Biochemist: Our target is a NIPSNAP domain-containing protein from Pseudomonadota, and the binder is an antibody Fv.

The target sequence: MNHYLIELYTPNAVWQALPIQERQQYLADVGAAMGGLSNLGVELLTLTEIDTAVDQSSHHRFMGIWRFPNQQARDALLTGIQASGWYDYFDHVNAAGTEGDFQQHLDALAKF

The starting Fv: VH: EVTLKESGPALVKPTQTLTLTCTFSGFSMYSYRFVIGWIRQPPGKALEWLANINRIDKKRYNPSLKNRLTISKDTSKNQVVLTMTNMDPVDTATYYCARLRFGTFDVWGQGTMVTVSS VL: DIQMTQSPSSLSASVGDRVTITCLASEDIFIFVAWYQQKPGKAPKLLIYAADTLESGVPSRFSGSGSGTDYTLTISSLQPEDFATYYCQQGYSTYLTFGGGTKVEIK

The two are predicted to dock like this:
């Protein structure tokens, strides 16, 4: 059963206080560590800047969308993000879910 | 070349406070790579993590010892300091400082032996 | 706290032997496992991180594997300098814990 993670994030003042070379080295280290997770089936769907012209757009500046074959792979990514110190540098929110069914989803909304 | 070195007293009496200093070189206290932890090892026993601190002063403590531990940075001396209160003979151990990176200690100091006895 | 149960606690082996050391976590640690070598009177030395990635300068005879709660360090052909105590360590929790160690002795 597919699992999904949507992340929204914005560089914060701690990030902006780092020299650009330090930012580049940190991101290279994070990228290398994420390559180590690919054997768990962690699949990056997209990493992009947010289009703020869209109605009801997030106030965050960046987003990532990920797919996973199971919860273990998702939790490994989340732990890697935490271990990297990512949340020290980025204001971040997560939304996680699983593969859904359209009619079951409508029923859940109606009963909410 | 990254190096770390522990310093502190070899002998401490029961109930006294232990103060240990980690001096490091080869990386800056202001680098994202600055995460320093303390680990101890009683003679013939396993390793036990104590605490760590990062560049923005975020601190973590072993929950079983957190009421006795304080970790801090001395930016003027390029040092990390660990304080452990109310020492007991069971705290006799070799104390290490090490650099923490992605949940892993990649560079270790040589260790300093601390004996707690009357 | 996540308990790391390491086995065996000691073993005897000859030069050239294949040695396998196991570490069992009390809950899923999602490959956030490191392995250390420690010789008498010396600090631990990092061998493997992220379950299977060799630290720079570590001989290729060392390998790591596992997932979930079960992880393994393997030495494919034991050398005289490999007689030491080995520790696993989980880096999944903010509260880091080590295994009890495995002493590898000459037979």
């Amino acid at each position: 059963m597919n699992h999904y993670l949507i992340e929204l994030y914005t560089p914060n003042a701690v990030w902006q206080a780092l020299p650009i070379q330090e930012r580049q080295q940190y991101l290279a280290d994070v990228g290398a560590a994420m390559g180590g997770l690919s054997n768990l089936g962690v699949e990056l769907l997209t990493l992009t800047e947010i289009d703020t012209a869209v109605d009801q757009s997030s106030h965050h500046r960046f987003m990532g969308i990920w797919r996973f074959p199971n919860q273990q792979a998702r939790d490994a990514l989340l732990t890697g993000i935490q271990a990297s110190g990512w949340y020290d540098y980025f204001d971040h929110v997560n939304a996680a879910g699983t593969e859904g069914d359209f009619q079951q989803h409508l029923d859940a909304l109606a009963k909410f | 070349e990254v190096t770390l070195k522990e310093s502190g007293p070899a002998l401490v009496k029961p109930t006294q406070t232990l103060t240990l200093t980690c001096t490091f070189s080869g990386f800056s206290m202001y680098s994202y790579r600055f995460v320093i932890g303390w680990i101890r090892q009683p003679p013939g026993k396993a390793l036990e993590w104590l605490a760590n601190i990062n560049r923005i002063d975020k601190k973590r403590y072993n929950p079983s010892l957190k009421n006795r531990l304080t970790i801090s940075k001395d930016t003027s001396k390029n040092q990390v300091v660990l304080t452990m209160t109310n020492m007991d003979p069971v705290d006799t151990a070799t104390y290490y400082c090490a650099r923490l990176r992605f949940g892993t200690f990649d560079v270790w100091g040589q260790g300093t032996m601390v004996t707690v006895s009357s | 706290d996540i308990q790391m149960t390491q086995s065996p606690s000691s073993l005897s082996a000859s030069v050239g032997d294949r040695v396998t050391i196991t570490c069992l976590a009390s809950e899923d640690i999602f490959i956030f496992v490191a392995w250390y070598q420690q010789k008498p009177g010396k600090a631990p030395k990092l061998l493997i991180y992220a379950a299977d990635t060799l630290e720079s300068g570590v001989p290729s005879r060392f390998s790591g594997s596992g997932s979930g709660t079960d992880y393994t360090l393997t030495i494919s052909s034991l050398q005289p300098e490999d007689f030491a105590t080995y520790y696993c360590q989980q880096g999944y929790s903010t509260y880091l814990t080590f295994g009890g160690g495995t002493k590898v002795e000459i037979k």

Where does the antibody sit?

Structural biologist: On a mostly helical surface. The heavy chain, HC, covers the target's Glu22 to Ala33 stretch, plus Ser84 and Asp88. The light chain, LC, lies along Gln72 to Gly80. Antibody residues carry HC or LC and are numbered sequentially along each chain; unprefixed residues are the target's. Structures and effects on binding alike are a model's predictions, not measurements.

Biochemist: What does HC Arg101Leu do?

Structural biologist: This CDR-H3 arginine forms a salt bridge with Asp29. Leucine is predicted to diminish binding, and the variant cannot be placed reliably on the target. Losing the charge pair is the likely cause. The starting design stays our baseline, the best so far, on which each variant is built and judged.

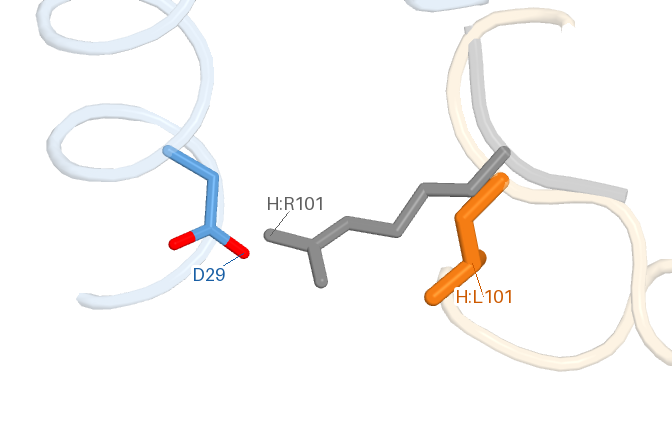
HC Arg101Leu beside Asp29, with the old side chain gray, the new one orange and the target blue. Only one of the repeated predictions is pictured each time, with dashes for its possible hydrogen bonds; the text goes by what most predictions agree on, which may be fewer bonds.

Biochemist: And LC Phe30Leu?

Structural biologist: The phenylalanine, in CDR-L1, rests against Gln72 and Ala76. The mutation is predicted to boost binding and joins the baseline. Leucine keeps those contacts and adds Asp75, so a smaller, branched side chain may fit this helix better than a flat ring.

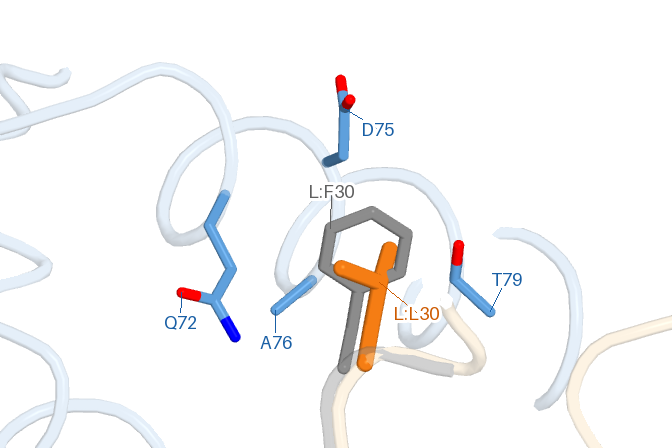
LC Phe30Leu with Gln72, Asp75, Ala76 and Thr79.

Biochemist: What about LC Tyr92Arg?

Structural biologist: In CDR-L3, the tyrosine leans on Thr79. A large boost to binding is predicted, and arginine is carried forward. It touches the same threonine, so the contacts don't explain the gain.

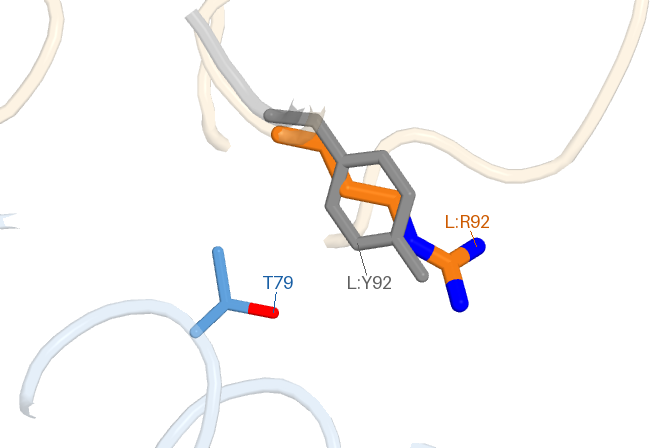
LC Tyr92Arg beside Thr79.

Biochemist: How does HC Tyr32Ile fare?

Structural biologist: This CDR-H1 tyrosine lies against Glu22, Gln25, Tyr26 and Asp29, with a hydrogen bond to Asp29 and a backbone hydrogen bond to Glu22. Isoleucine is predicted to diminish binding sharply. The backbone bond survives, but the side chain meets Leu18, Tyr26 and Tyr89, while HC Arg33 settles against Gln25. These contacts probably cannot replace the ring's broad coverage and the bond to Asp29.

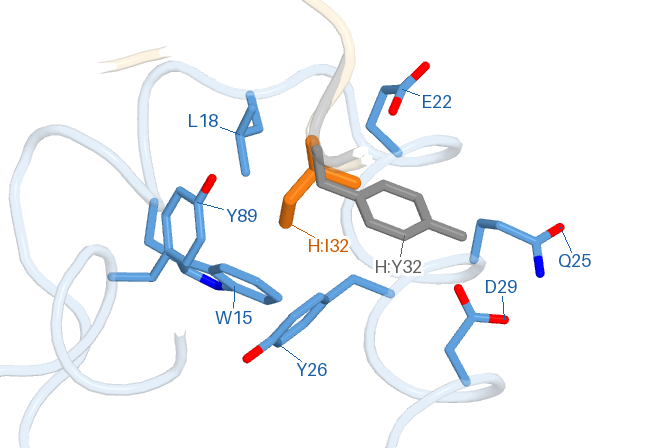
HC Tyr32Ile among Leu18, Glu22, Gln25, Tyr26, Asp29 and Tyr89.

Biochemist: Suppose HC Phe102Gln comes with LC Phe32Ser.

Structural biologist: HC Phe102, in CDR-H3, covers Asp29, Ala33 and Ser84; LC Phe32, in CDR-L1, covers Ala76, Thr79 and Gly80. The pair is predicted to diminish binding. Glutamine only skims its surroundings, and serine just grazes Thr79. Small target residues leave shallow surfaces that rings may cover better, though either mutation could be responsible.

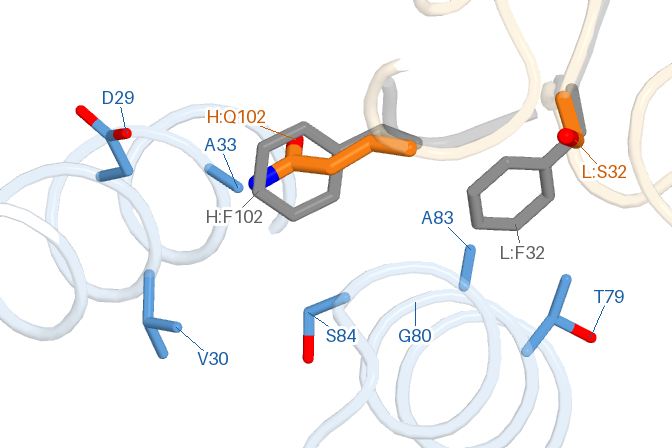
HC Phe102Gln and LC Phe32Ser with Asp29, Ala33, Thr79, Gly80 and Ser84.

Biochemist: And HC Arg33Tyr with LC Leu30Arg?

Structural biologist: HC Arg33, in CDR-H1, forms a salt bridge with Asp29 in the starting design, but in this baseline only brushes it, Glu22 and Gln25. LC Leu30 contacts Gln72, Asp75 and Ala76. Predicted binding is greatly diminished. No dependable arrangement of the complex emerges, so contacts cannot tell us why.

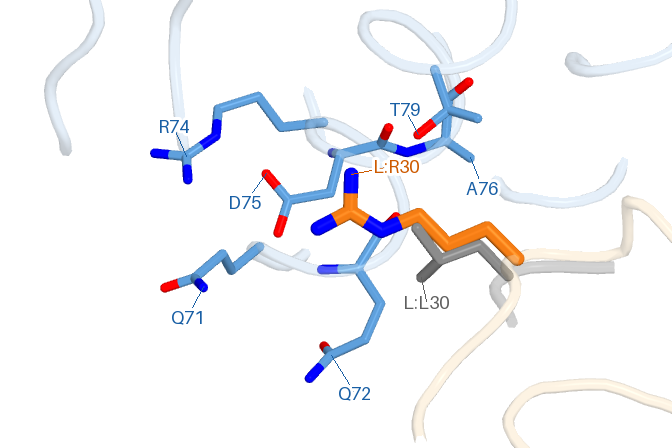
LC Leu30Arg, with the variant laid onto the earlier design's pose, near Gln72, Asp75 and Ala76.

Biochemist: What of HC Phe102Thr with LC Leu30Met?

Structural biologist: These replace the ring over Asp29, Ala33 and Ser84 and the leucine against Gln72, Asp75 and Ala76. Together they are predicted to diminish binding strongly. Threonine contacts only Ala83, and methionine loses Gln72. The HC Arg101 salt bridge to Asp29 and the contact of LC Ile31 with Leu40 also go, suggesting a disturbance beyond the mutated positions.

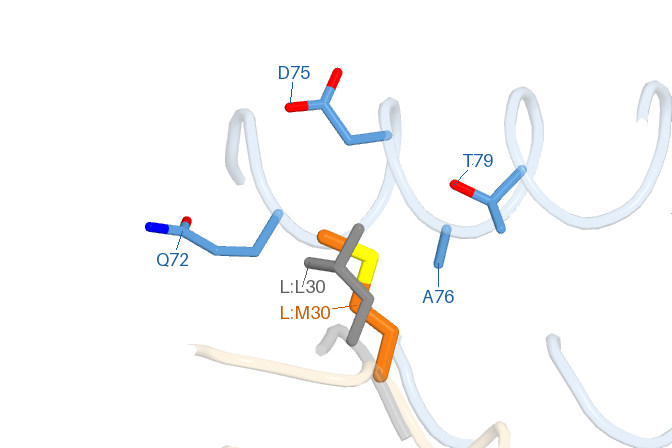
LC Leu30Met with Gln72, Asp75, Ala76 and Thr79.

Biochemist: What happens with HC Lys58Ile?

Structural biologist: That CDR-H2 lysine makes a salt bridge with Asp88. The swap is predicted to diminish binding. Isoleucine hardly reaches Asp88 and has no charge to offer it, which probably explains the loss. Nearby, HC Ile56 gains contact with Val14, while HC Arg55 loses Leu18.

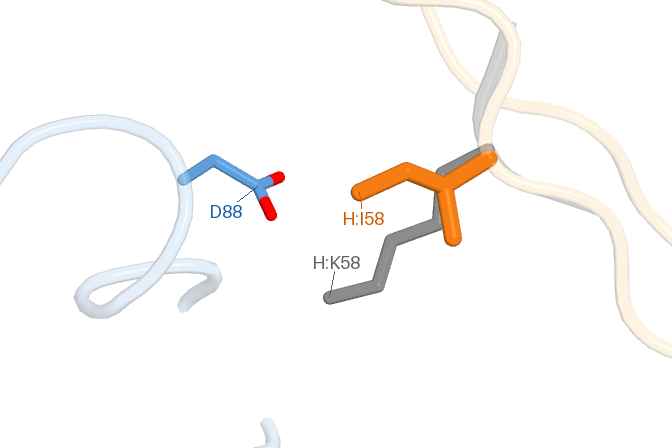
HC Lys58Ile beside Asp88.

Biochemist: And HC Phe102Lys alone?

Structural biologist: Again the ring over Asp29, Ala33 and Ser84 goes, and binding is predicted to diminish. Lysine makes only glancing contact with Asp29, Ala33 and Ala83. Despite the nearby acid, this spot seems to prefer a broad nonpolar face to a flexible, charged chain. A new hydrogen bond from HC Tyr32 to the Gln25 backbone does not compensate.

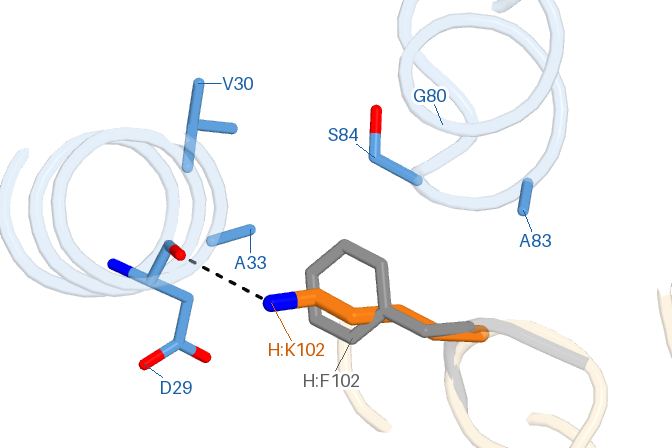
HC Phe102Lys with Asp29, Ala33, Ala83 and Ser84.

Biochemist: How about LC Phe32Thr?

Structural biologist: The phenylalanine spans Ala76, Thr79 and Gly80. Diminished binding is the prediction. Threonine keeps just a faint contact with Thr79, and is probably too short to fill the space over Gly80, which has no side chain.

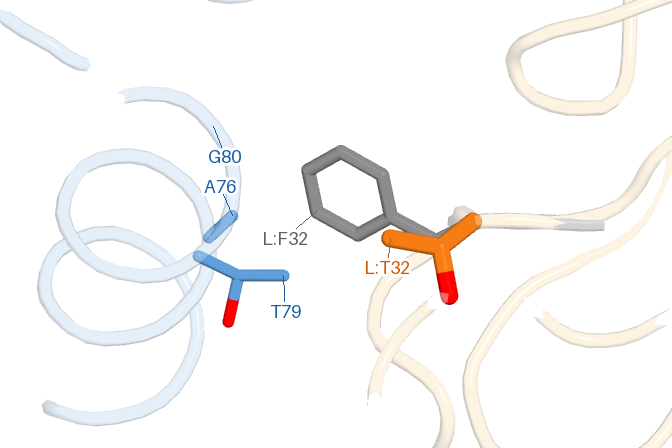
LC Phe32Thr with Ala76, Thr79 and Gly80.

Biochemist: And LC Phe32Tyr with LC Leu96Phe?

Structural biologist: LC Phe32 covers that same patch, while LC Leu96, in CDR-L3, has no lasting target contact. This variant is predicted to boost binding, and both mutations enter the baseline. Tyrosine keeps the ring's contacts and adds hydrogen bonds to the backbone of Ala76 and Gly80, and HC Phe102 gains Val30. The hydroxyl is a plausible cause, but LC Phe96, though also without a consistent target contact, could help indirectly.

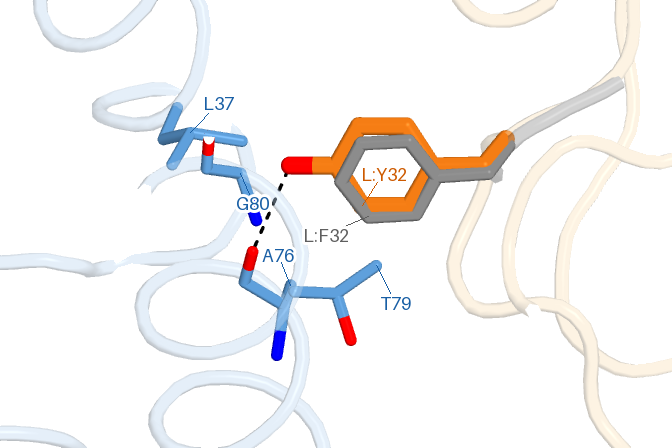
LC Phe32Tyr with Leu37, Ala76, Thr79 and Gly80.

Biochemist: What follows from HC Phe102Leu with LC Tyr32Ser?

Structural biologist: The phenylalanine now covers Asp29, Val30, Ala33 and Ser84, and the tyrosine holds Ala76, Thr79 and Gly80. Replacing both is predicted to diminish binding severely. Leucine retains only Ser84, and serine loses the backbone bonds and scarcely meets Thr79. Both patches appear underfilled, though their shares of the loss can't be separated.

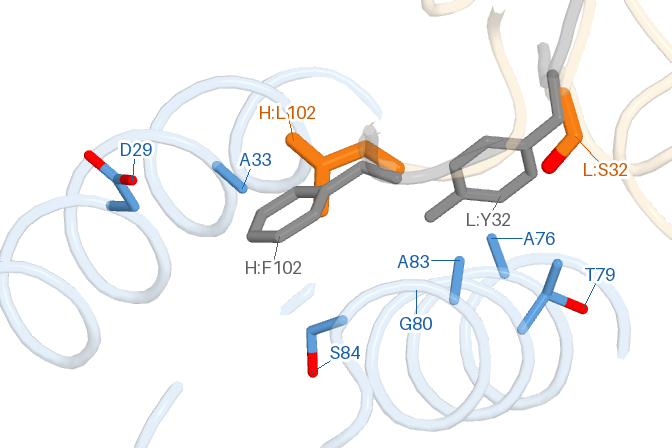
HC Phe102Leu and LC Tyr32Ser with Asp29, Ala33, Ala76, Thr79, Gly80 and Ser84.

Biochemist: Consider HC Arg55Tyr with LC Arg92Gln.

Structural biologist: HC Arg55, in CDR-H2, lies against Leu18, and LC Arg92 against Thr79. Binding is predicted to diminish steeply, and the antibody's placement becomes uncertain. Removing positive charges near a site rich in acidic residues might matter, but neither arginine has a salt bridge in the baseline, so that is conjecture.

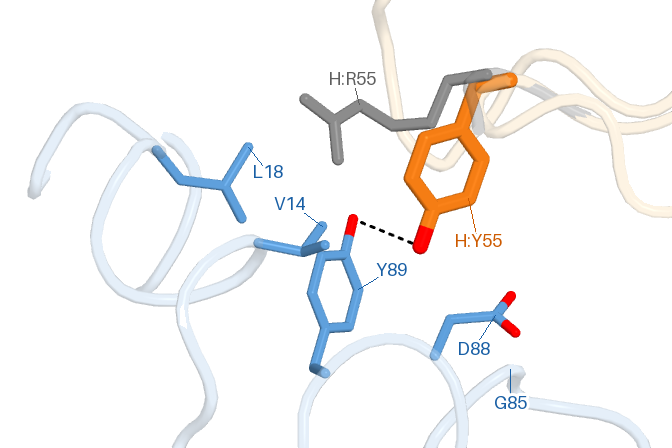
HC Arg55Tyr near Val14, Leu18, Asp88 and Tyr89.

Biochemist: And LC Tyr95His?

Structural biologist: This CDR-L3 tyrosine makes no persistent contact with the target. Predicted binding is essentially unchanged, and the baseline keeps tyrosine. Histidine finds no stable partner either, presumably why the swap matters little.

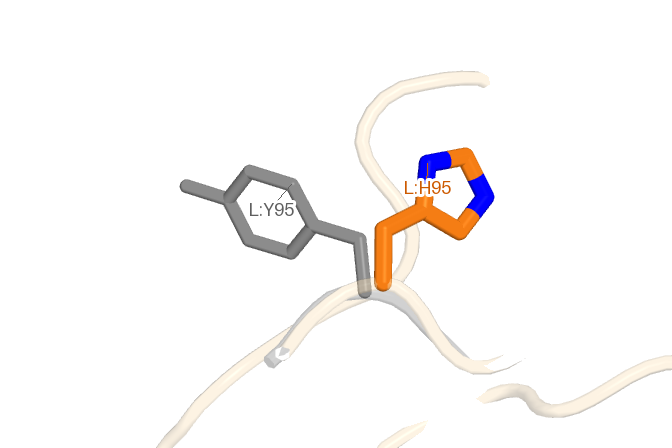
LC Tyr95His, with no target residue close enough to be drawn.

Biochemist: What does LC Leu30Asn do?

Structural biologist: Leucine sits against Gln72, Asp75 and Ala76. Asparagine is predicted to diminish binding. It loses Gln72, although LC Arg92 gains a hydrogen bond to Thr79. Being similar in size to leucine but polar, it suggests that nonpolar surface matters here.

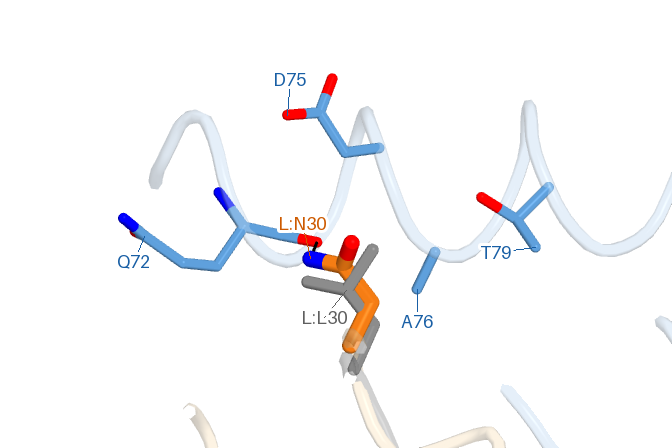
LC Leu30Asn with Gln72, Asp75, Ala76 and Thr79.

Biochemist: And LC Leu30Ile with LC Tyr32Ala?

Structural biologist: Between them, the leucine and tyrosine cover the helix from Gln72 to Gly80. The prediction is greatly diminished binding. Isoleucine misses Gln72, alanine merely brushes Thr79, and LC Ile31 leaves Leu40. CDR-L1 seems to loosen as a whole, so isoleucine can't be judged alone.

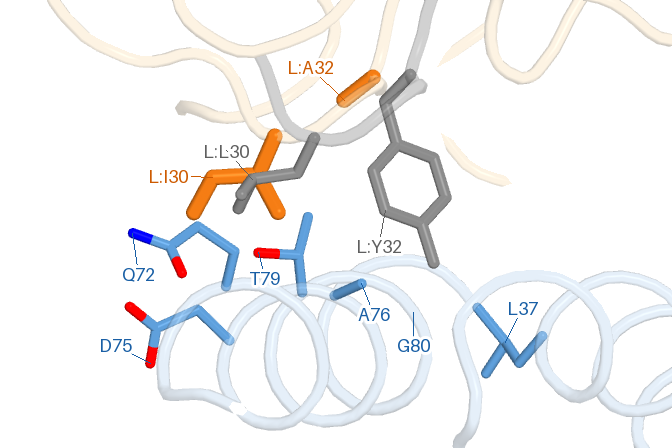
LC Leu30Ile and LC Tyr32Ala with Gln72, Asp75, Ala76, Thr79 and Gly80.

Biochemist: How about HC Arg55Glu with HC Phe102Ile?

Structural biologist: The arginine touches Leu18, and the phenylalanine Asp29, Val30, Ala33 and Ser84. This combination is predicted to diminish binding by a wide margin. Glutamate hydrogen-bonds to Tyr89, while isoleucine only skims Ala33, Ala83 and Ser84. Lost ring contacts, a negative charge near Asp88, or both could be responsible.

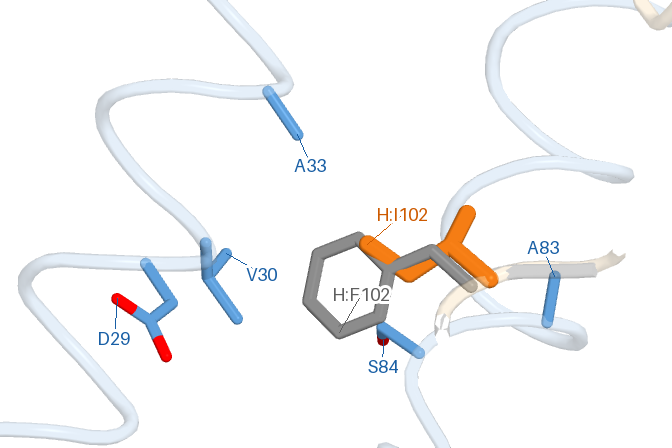
HC Phe102Ile with Asp29, Val30, Ala33, Ala83 and Ser84.

Biochemist: Which design ranks highest overall?

Structural biologist: The one carrying LC Phe30Leu, LC Phe32Tyr, LC Tyr92Arg and LC Leu96Phe, with the HC unchanged. Together these are predicted to boost binding greatly over the start, and the interface is modelled with confidence.

Its sequence: VH: EVTLKESGPALVKPTQTLTLTCTFSGFSMYSYRFVIGWIRQPPGKALEWLANINRIDKKRYNPSLKNRLTISKDTSKNQVVLTMTNMDPVDTATYYCARLRFGTFDVWGQGTMVTVSS VL: DIQMTQSPSSLSASVGDRVTITCLASEDILIYVAWYQQKPGKAPKLLIYAADTLESGVPSRFSGSGSGTDYTLTISSLQPEDFATYYCQQGRSTYFTFGGGTKVEIK

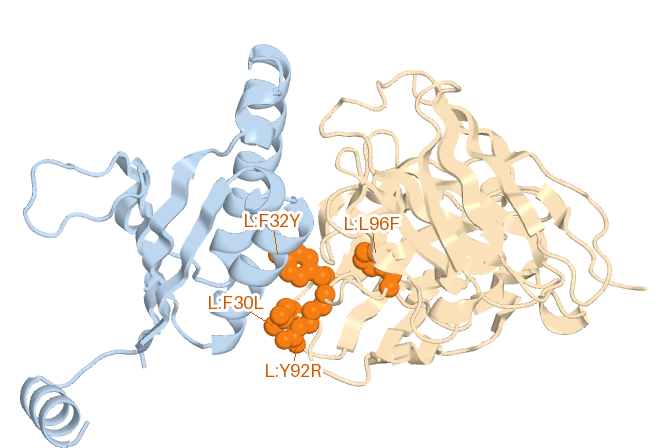
The whole final complex, target pale blue and binder pale orange, with side chains that differ from the start as orange spheres.

Biochemist: So what does this target want from a binder?

Structural biologist: The predictions favor aromatic rings over its helices: tyrosine at HC 32, bonded to Asp29; phenylalanine at HC 102, over Val30, Ala33 and Ser84; and a ring at LC 32, over Gly80. The best design has tyrosine there, reaching the target's backbone, though its gain is seen only alongside LC Phe96. Leucine is favored over phenylalanine or asparagine at LC 30, and arginine strongly over tyrosine at LC 92, for reasons the contacts leave open.

They also favor polar partners for the target's acids: HC Ser31 meets Glu22, and HC Asn54 and HC Lys58 meet Asp88, though of these only the lysine is varied. Avoid trading HC Lys58 or HC Arg101 for aliphatic residues, even though the arginine's salt bridge is absent from the final model. Avoid giving up the rings at HC 32, HC 102 and LC 32, too: every variant that removes one is predicted to diminish binding.